A binder at this site on pyridoxamine 5'-phosphate oxidase from Anaerosporobacter faces a surface of mixed chemistry. Hydrophobic side chains on the target's strands lie close to polar loops and charged groups, so the binder must cover nonpolar surface while leaving the polar groups with partners or with water. All structures and binding effects described here are computed estimates, which only experiment could confirm.

The target sequence is: MGQNCERTLTPDEIIWVLDRTNICRLGVAEDNQPFVLPMFYTYCANPDQITFRLLSRTNGLKMRCISVNGLVCIEVDIPVNGGFASVIGFGNAIIRCIGVDDCYNRRDEIEVCVFDITGRFYPSCL

The starting design, a 91-residue minibinder, is: SAQDILVQMFQAVSDKIIAEGKIPTEKEAEKKVEKYYKKFKKLIKEEIGDEELLLEFISDFKIFKPYIVKQFANGNVDAQQFAALLAGYNY

Predicted starting complex, target first:
Amino acid sequence: MGQNCERTLTPDEIIWVLDRTNICRLGVAEDNQPFVLPMFYTYCANPDQITFRLLSRTNGLKMRCISVNGLVCIEVDIPVNGGFASVIGFGNAIIRCIGVDDCYNRRDEIEVCVFDITGRFYPSCL
Amino acid sequence: SAQDILVQMFQAVSDKIIAEGKIPTEKEAEKKVEKYYKKFKKLIKEEIGDEELLLEFISDFKIFKPYIVKQFANGNVDAQQFAALLAGYNY
């Protein structure tokens, strides 16, 4: 990951990036108006599918957006030796109930099933 | 609010990690986070005396603890970034 040239990440390098942080940016939209929010995530990957799980309160702007249009974008980036690695995924989001909290409020999470994912390395000499 | 207190707790743990001068393991981070969680619970109960706030703080801590622990284990000690993530969670 510490090369001096801008390049596309391999699938294994994308996974390496996702393992090194738990912060992403989530892109949602309402009537062609985009919104971008910082989010905590976990993810799982199997041979055919990367799935993000995003921590969010029930209700609010992002939940309203997803309820109408589940098409979302996720960006993850980290500094690396010699530059910066960025991963962008596009996916379909659904809202999943995961239980209730200690105050008996509904607990939801956003599940994003990724259908396109790419990564780039950018050298830091810019 | 309970989230404001959680940010203050994050800052207190951050200050301790910075003073110690090393990135903790996940297990070390978890122990520090639990220690300060207990201190902040006691503060809410004894000095503020707001039972509803205490219940919210306990509930919020259970939700955010794994993410907080992972942040410190990754070397992230930025309480303002954590506050932004709570804003994202709420928005």

The binder meets the target mainly through its third and fourth helices. Each variant is made from the running best, initially the starting design, and compared with it. Changes always refer to binder residues.

Ile63Val, in the third helix, scores below the running best. Valine still touches the target's Leu55 and Arg107, and the binder gains a hydrogen bond from Ser59 and a salt bridge from Asp60, both to that arginine. Valine is one carbon smaller, so a looser fit may outweigh these polar additions.

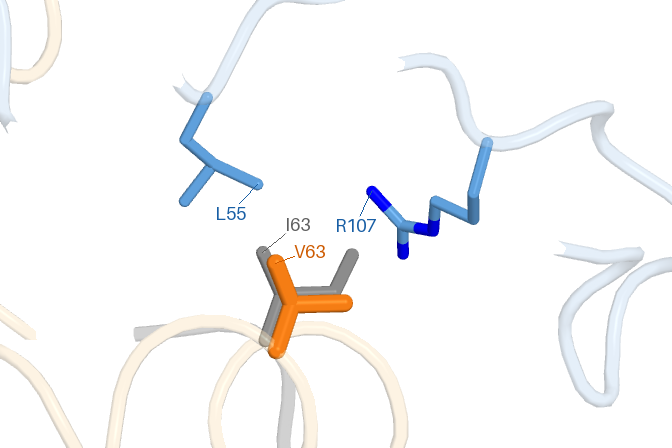
Ile63Val beside target Leu55 and Arg107, with the old side chain gray, the new one orange and target residues blue, as in all the close-ups. In every panel, a dashed line is a polar contact in that particular model; a bond that most other predictions lack is treated as absent in the text.

Glu56Asp with Phe64Tyr scores far below the running best, and the variant has no reliably predicted pose. Binder Glu56 only grazes the target's Cys103, whereas Phe64 lies against the target's Phe40 and Leu55. A hydroxyl could be hard to accommodate in that nonpolar setting, but the two changes cannot be judged separately.

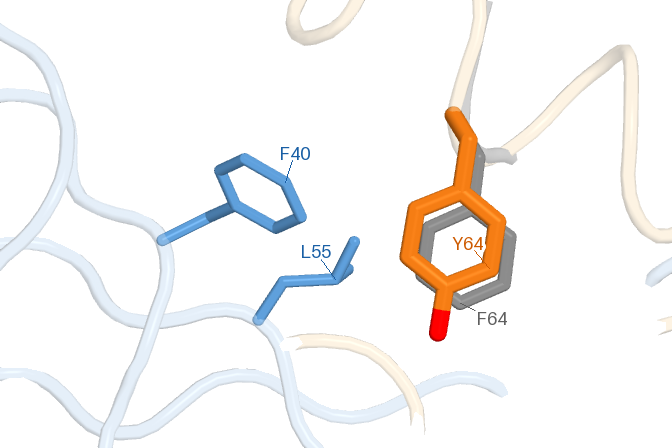
Phe64Tyr with target Phe40 and Leu55.

With Gly88Ile, in the fourth helix, the design scores below the running best. The backbone hydrogen bond to the target's Lys62 survives, and the new side chain reaches the target's Leu37 and Pro38. These added contacts do not explain the decline, though a branched side chain may crowd a spot where glycine allows a close approach.

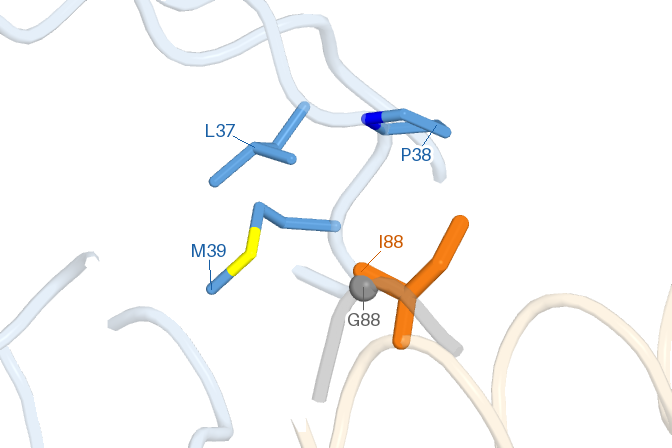
Gly88Ile with target Leu37, Pro38 and Met39.

The pair Ile63Thr and Ala84Ser also scores below. Threonine loses the contact with target Arg107 and only brushes Leu55, while serine, like the alanine before it, scarcely reaches target Pro38. Reduced hydrophobic coverage at position 63 would agree with the valine result, although the serine may contribute.

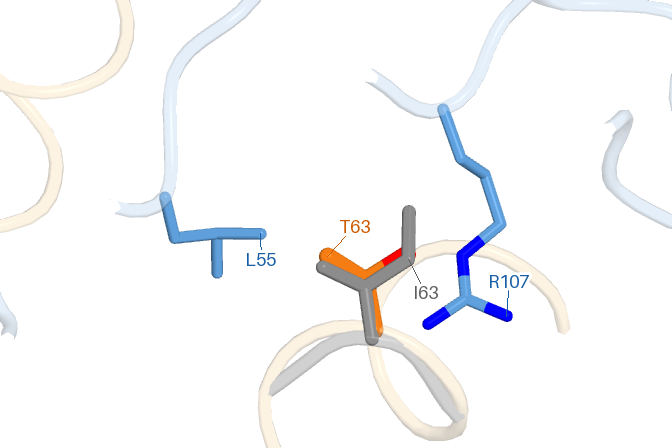
Ile63Thr with target Leu55 and Arg107.

Lys62Arg together with Leu85Lys scores far below the running best, leaving no dependable model of the complex. The binder's Lys62 forms a salt bridge with target Asp102, which arginine could in principle preserve. Leu85 nestles among the target's Ile23, Pro38, Met39 and Phe40, where a charge would be costly to bury. That makes Leu85Lys the likelier cause, though it is not tested alone.

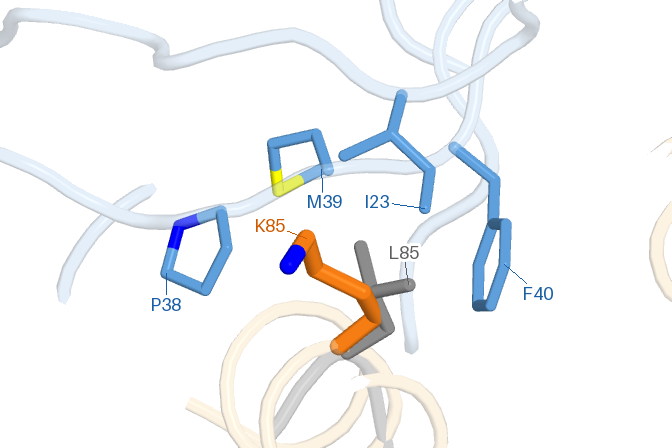
Leu85Lys with target Ile23, Pro38, Met39 and Phe40.

Phe64Glu scores far below the running best, and its placement on the target is uncertain. The ring that covers target Phe40 and Leu55 gives way to a carboxylate, which probably sacrifices nonpolar contact and resists leaving water.

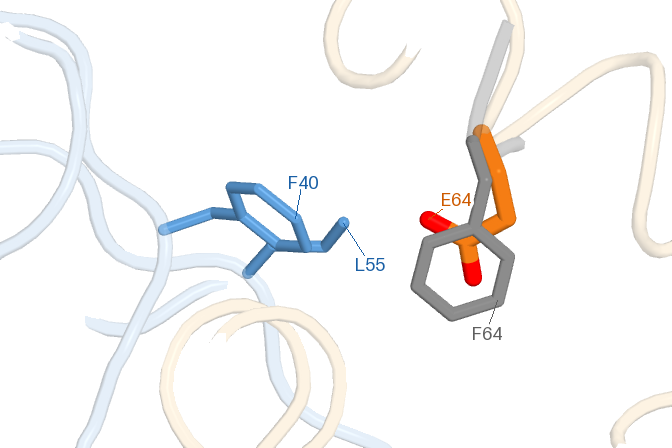
Phe64Glu, with the variant laid onto the earlier design's pose, beside target Phe40 and Leu55.

Combining Ala84Glu and Leu85Phe gives a variant that scores far below the running best. Glutamate stays at the fringe of target Pro38, and phenylalanine touches the same residues as leucine. Elsewhere, binder Ile63 loses target Arg107, Gln71 loses Phe40 and Asn90 loses Arg57. The larger ring may push the binder out of position, but the new charge could also be responsible.

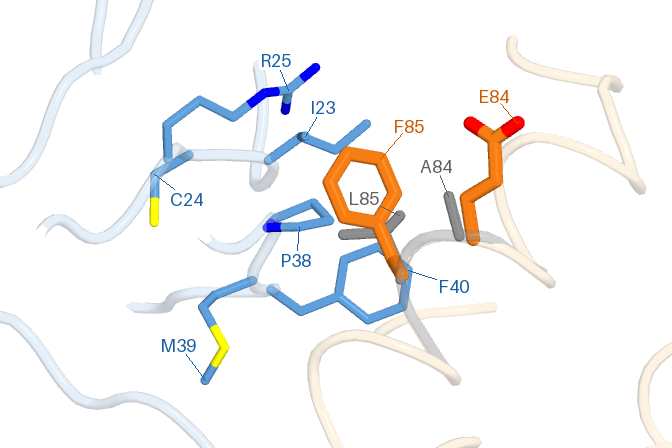
Leu85Phe and Ala84Glu with target Ile23, Cys24, Arg25, Pro38, Met39 and Phe40.

Phe64Ser scores far below as well, with no trustworthy pose. Serine is uncharged, so the trouble at this position appears to go beyond burying a charge. Its short side chain would leave much of the space beside target Phe40 and Leu55 empty.

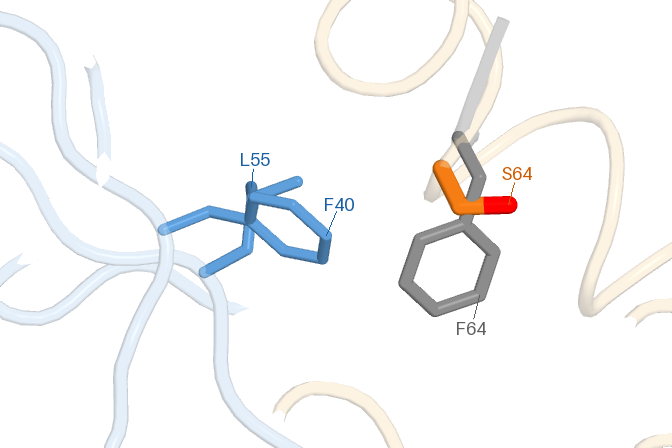
Phe64Ser with target Phe40 and Leu55.

Tyr67Val, in the third helix, scores above the running best and takes its place. Tyrosine touches the target's Phe40, Thr42 and Leu55, and valine keeps only Phe40. The neighbors rearrange: binder Lys70 reaches Phe40 and Asn74 forms a hydrogen bond with target Asn22, while binder Phe64, Gln71 and Phe82 lose touch with Phe40. The helix may settle differently around the smaller residue, but the contacts offer no clear reason for the gain.

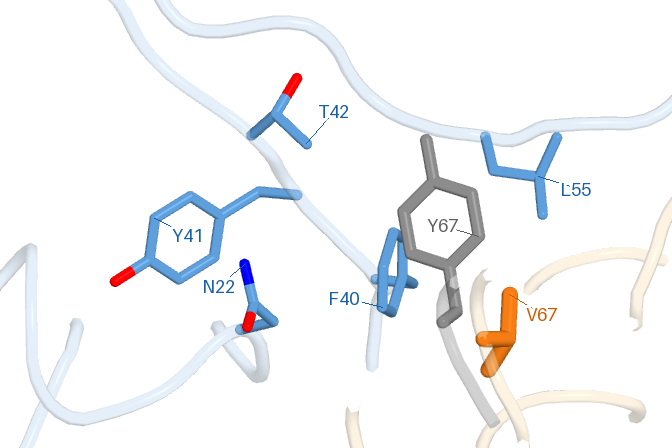
Tyr67Val with target Asn22, Phe40, Tyr41, Thr42 and Leu55.

One helical turn along, Gln71Thr scores above the running best and is carried forward with Val67. In the Val67 design, glutamine rests against target Ile23; threonine instead makes a hydrogen bond with target Asn22. Binder Val67 gains a backbone hydrogen bond to Asn22 and a contact with Leu55, and Phe82 returns to Phe40, while the new contacts of Lys70 and Asn74 disappear. A short hydroxyl-bearing side chain plausibly lets the helix sit snugly against the Asn22 loop.

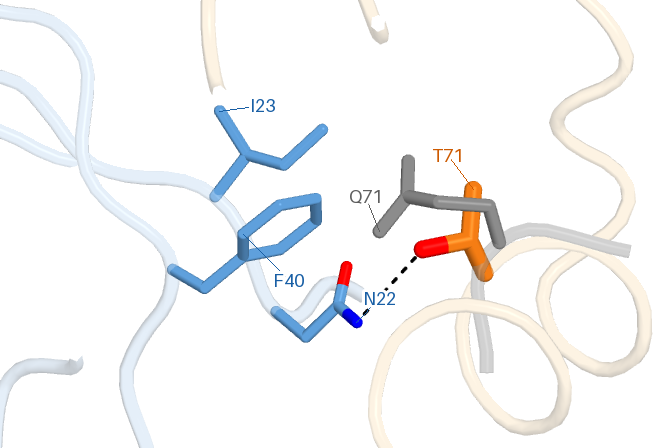
Gln71Thr with target Asn22, Ile23 and Phe40.

At the binder's C-terminus, Tyr91Gln scores about level with the running best and is not kept. Glutamine gives up side-chain contact with target Leu61 but retains the backbone-to-backbone hydrogen bond to it and still touches Leu37. Binder Asn74 also meets target Thr21. The main chain seems to matter more here than the aromatic ring.

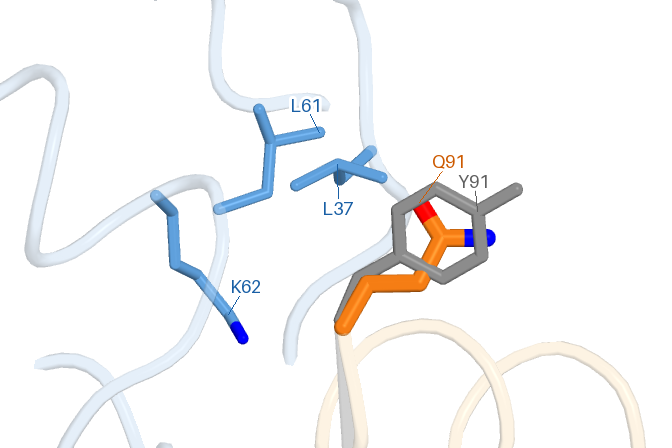
Tyr91Gln with target Leu37, Leu61 and Lys62.

Phe64Leu scores far below the running best. In this background the phenylalanine leans on target Leu55, which leucine hardly reaches. Hydrophobic character alone is evidently insufficient, and the results at position 64 together suggest a need for the length and flat, nonpolar shape of the phenyl ring.

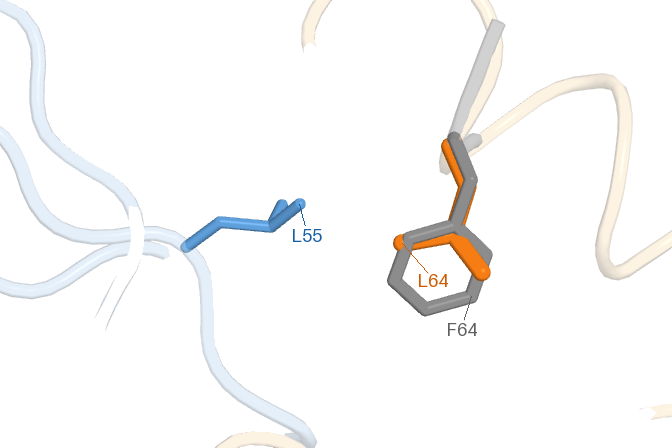
Phe64Leu with target Leu55.

Tyr89Ile, near the end of the fourth helix, leaves the design scoring far below the running best. Tyrosine lies along the target's Leu55, Ser56 and Arg57, with backbone hydrogen bonds to Arg57 and the target's Lys62. Isoleucine trades Leu55 for Phe40 and loses the backbone bond to Arg57, although binder Asn90 gains a hydrogen bond to that residue. Binder Val67 also loses target Leu55, and Gln81 loses Ile23. The ring may help align this whole face of the binder.

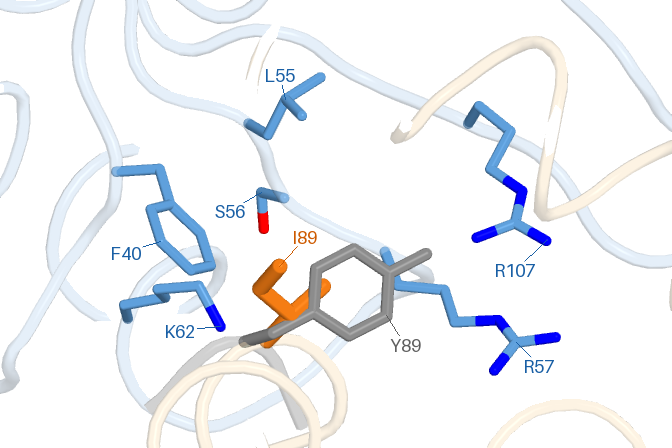
Tyr89Ile with target Phe40, Leu55, Ser56, Arg57, Lys62 and Arg107.

Asp15Asn with Val67Tyr scores above the running best and becomes the new one, retaining Thr71. Position 15, in the first helix, has no persistent target contact before or after. The restored tyrosine has the same partners as valine: target Phe40 and Leu55, and Asn22 through the backbone. Its ring may fit better now that position 71 is smaller, or removing a negative charge may help indirectly. Neither change can be credited alone.

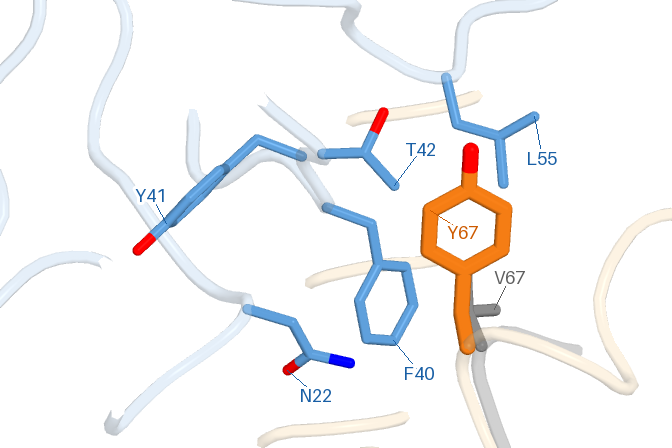
Val67Tyr with target Asn22, Phe40, Tyr41, Thr42 and Leu55.

Ile63Leu paired with Tyr89Leu scores far below the running best. Leu63 keeps target Leu55 and Arg107, and Leu89 keeps both backbone hydrogen bonds but loses side-chain contact with target Arg57. Binder Ser59 gains a hydrogen bond to Arg107, while binder Lys62 fits less closely against Asp102 and Gln81 leaves Ile23. The result again suggests that an aliphatic side chain replaces the ring at 89 poorly, though the change at 63 may share the blame.

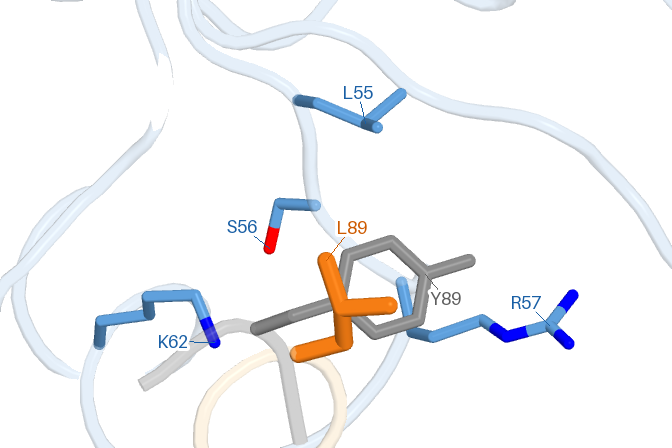
Tyr89Leu with target Leu55, Ser56, Arg57 and Lys62.

Lys62His, in the binder's third helix, scores on a par with the running best, which stays unchanged. Histidine still lies against target Asp102 and replaces the salt bridge with a hydrogen bond. A neutral polar partner therefore seems adequate for this carboxylate.

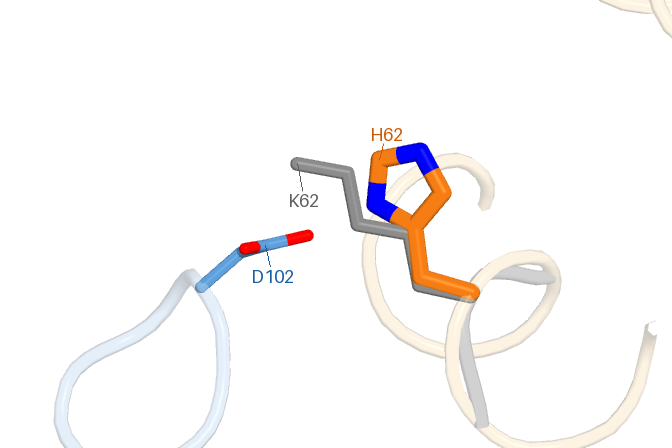
Lys62His with target Asp102.

The overall best is the design carrying Asp15Asn and Gln71Thr, with position 67 back at its original tyrosine. It scores far above the starting design, and its interface is predicted with confidence.

Its sequence is: SAQDILVQMFQAVSNKIIAEGKIPTEKEAEKKVEKYYKKFKKLIKEEIGDEELLLEFISDFKIFKPYIVKTFANGNVDAQQFAALLAGYNY

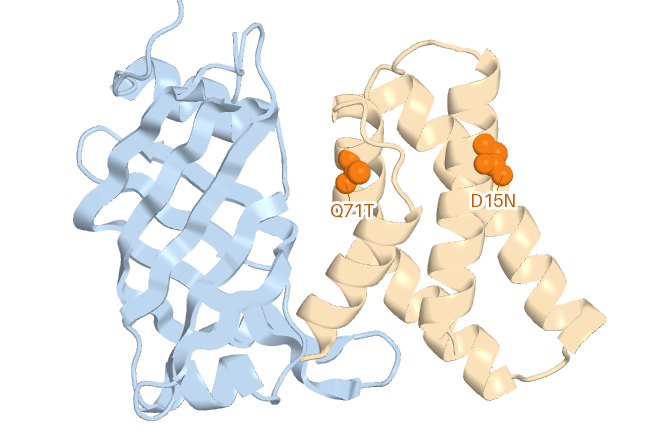
The final complex, with the target pale blue, the binder pale orange and the side chains that differ from the start as orange spheres.

The predictions favor a binder that covers the target's Phe40, Leu55 and neighboring residues with closely fitted side chains. Phenylalanine at binder position 64 and tyrosine at 89 have the clearest support. Isoleucine suits 63, and leucine appears to suit 85, although it is only altered alongside other changes. Glycine is preferred to isoleucine at 88. Around that core, the predictions favor threonine at 71 to bond with target Asn22, and either lysine or histidine at 62 to meet Asp102. Position 67 accepts tyrosine or valine, perhaps depending on its neighbors, and 91 tolerates glutamine with its backbone bond intact.

The changes to avoid, by these predictions, are replacing the rings at 64 and 89, shrinking 63, adding bulk at 88 and, less certainly, putting a charge or a larger ring at 85. Extra contacts do not by themselves improve predicted binding, and new polar bonds at the rim do not appear to make up for a poorer fit at the center.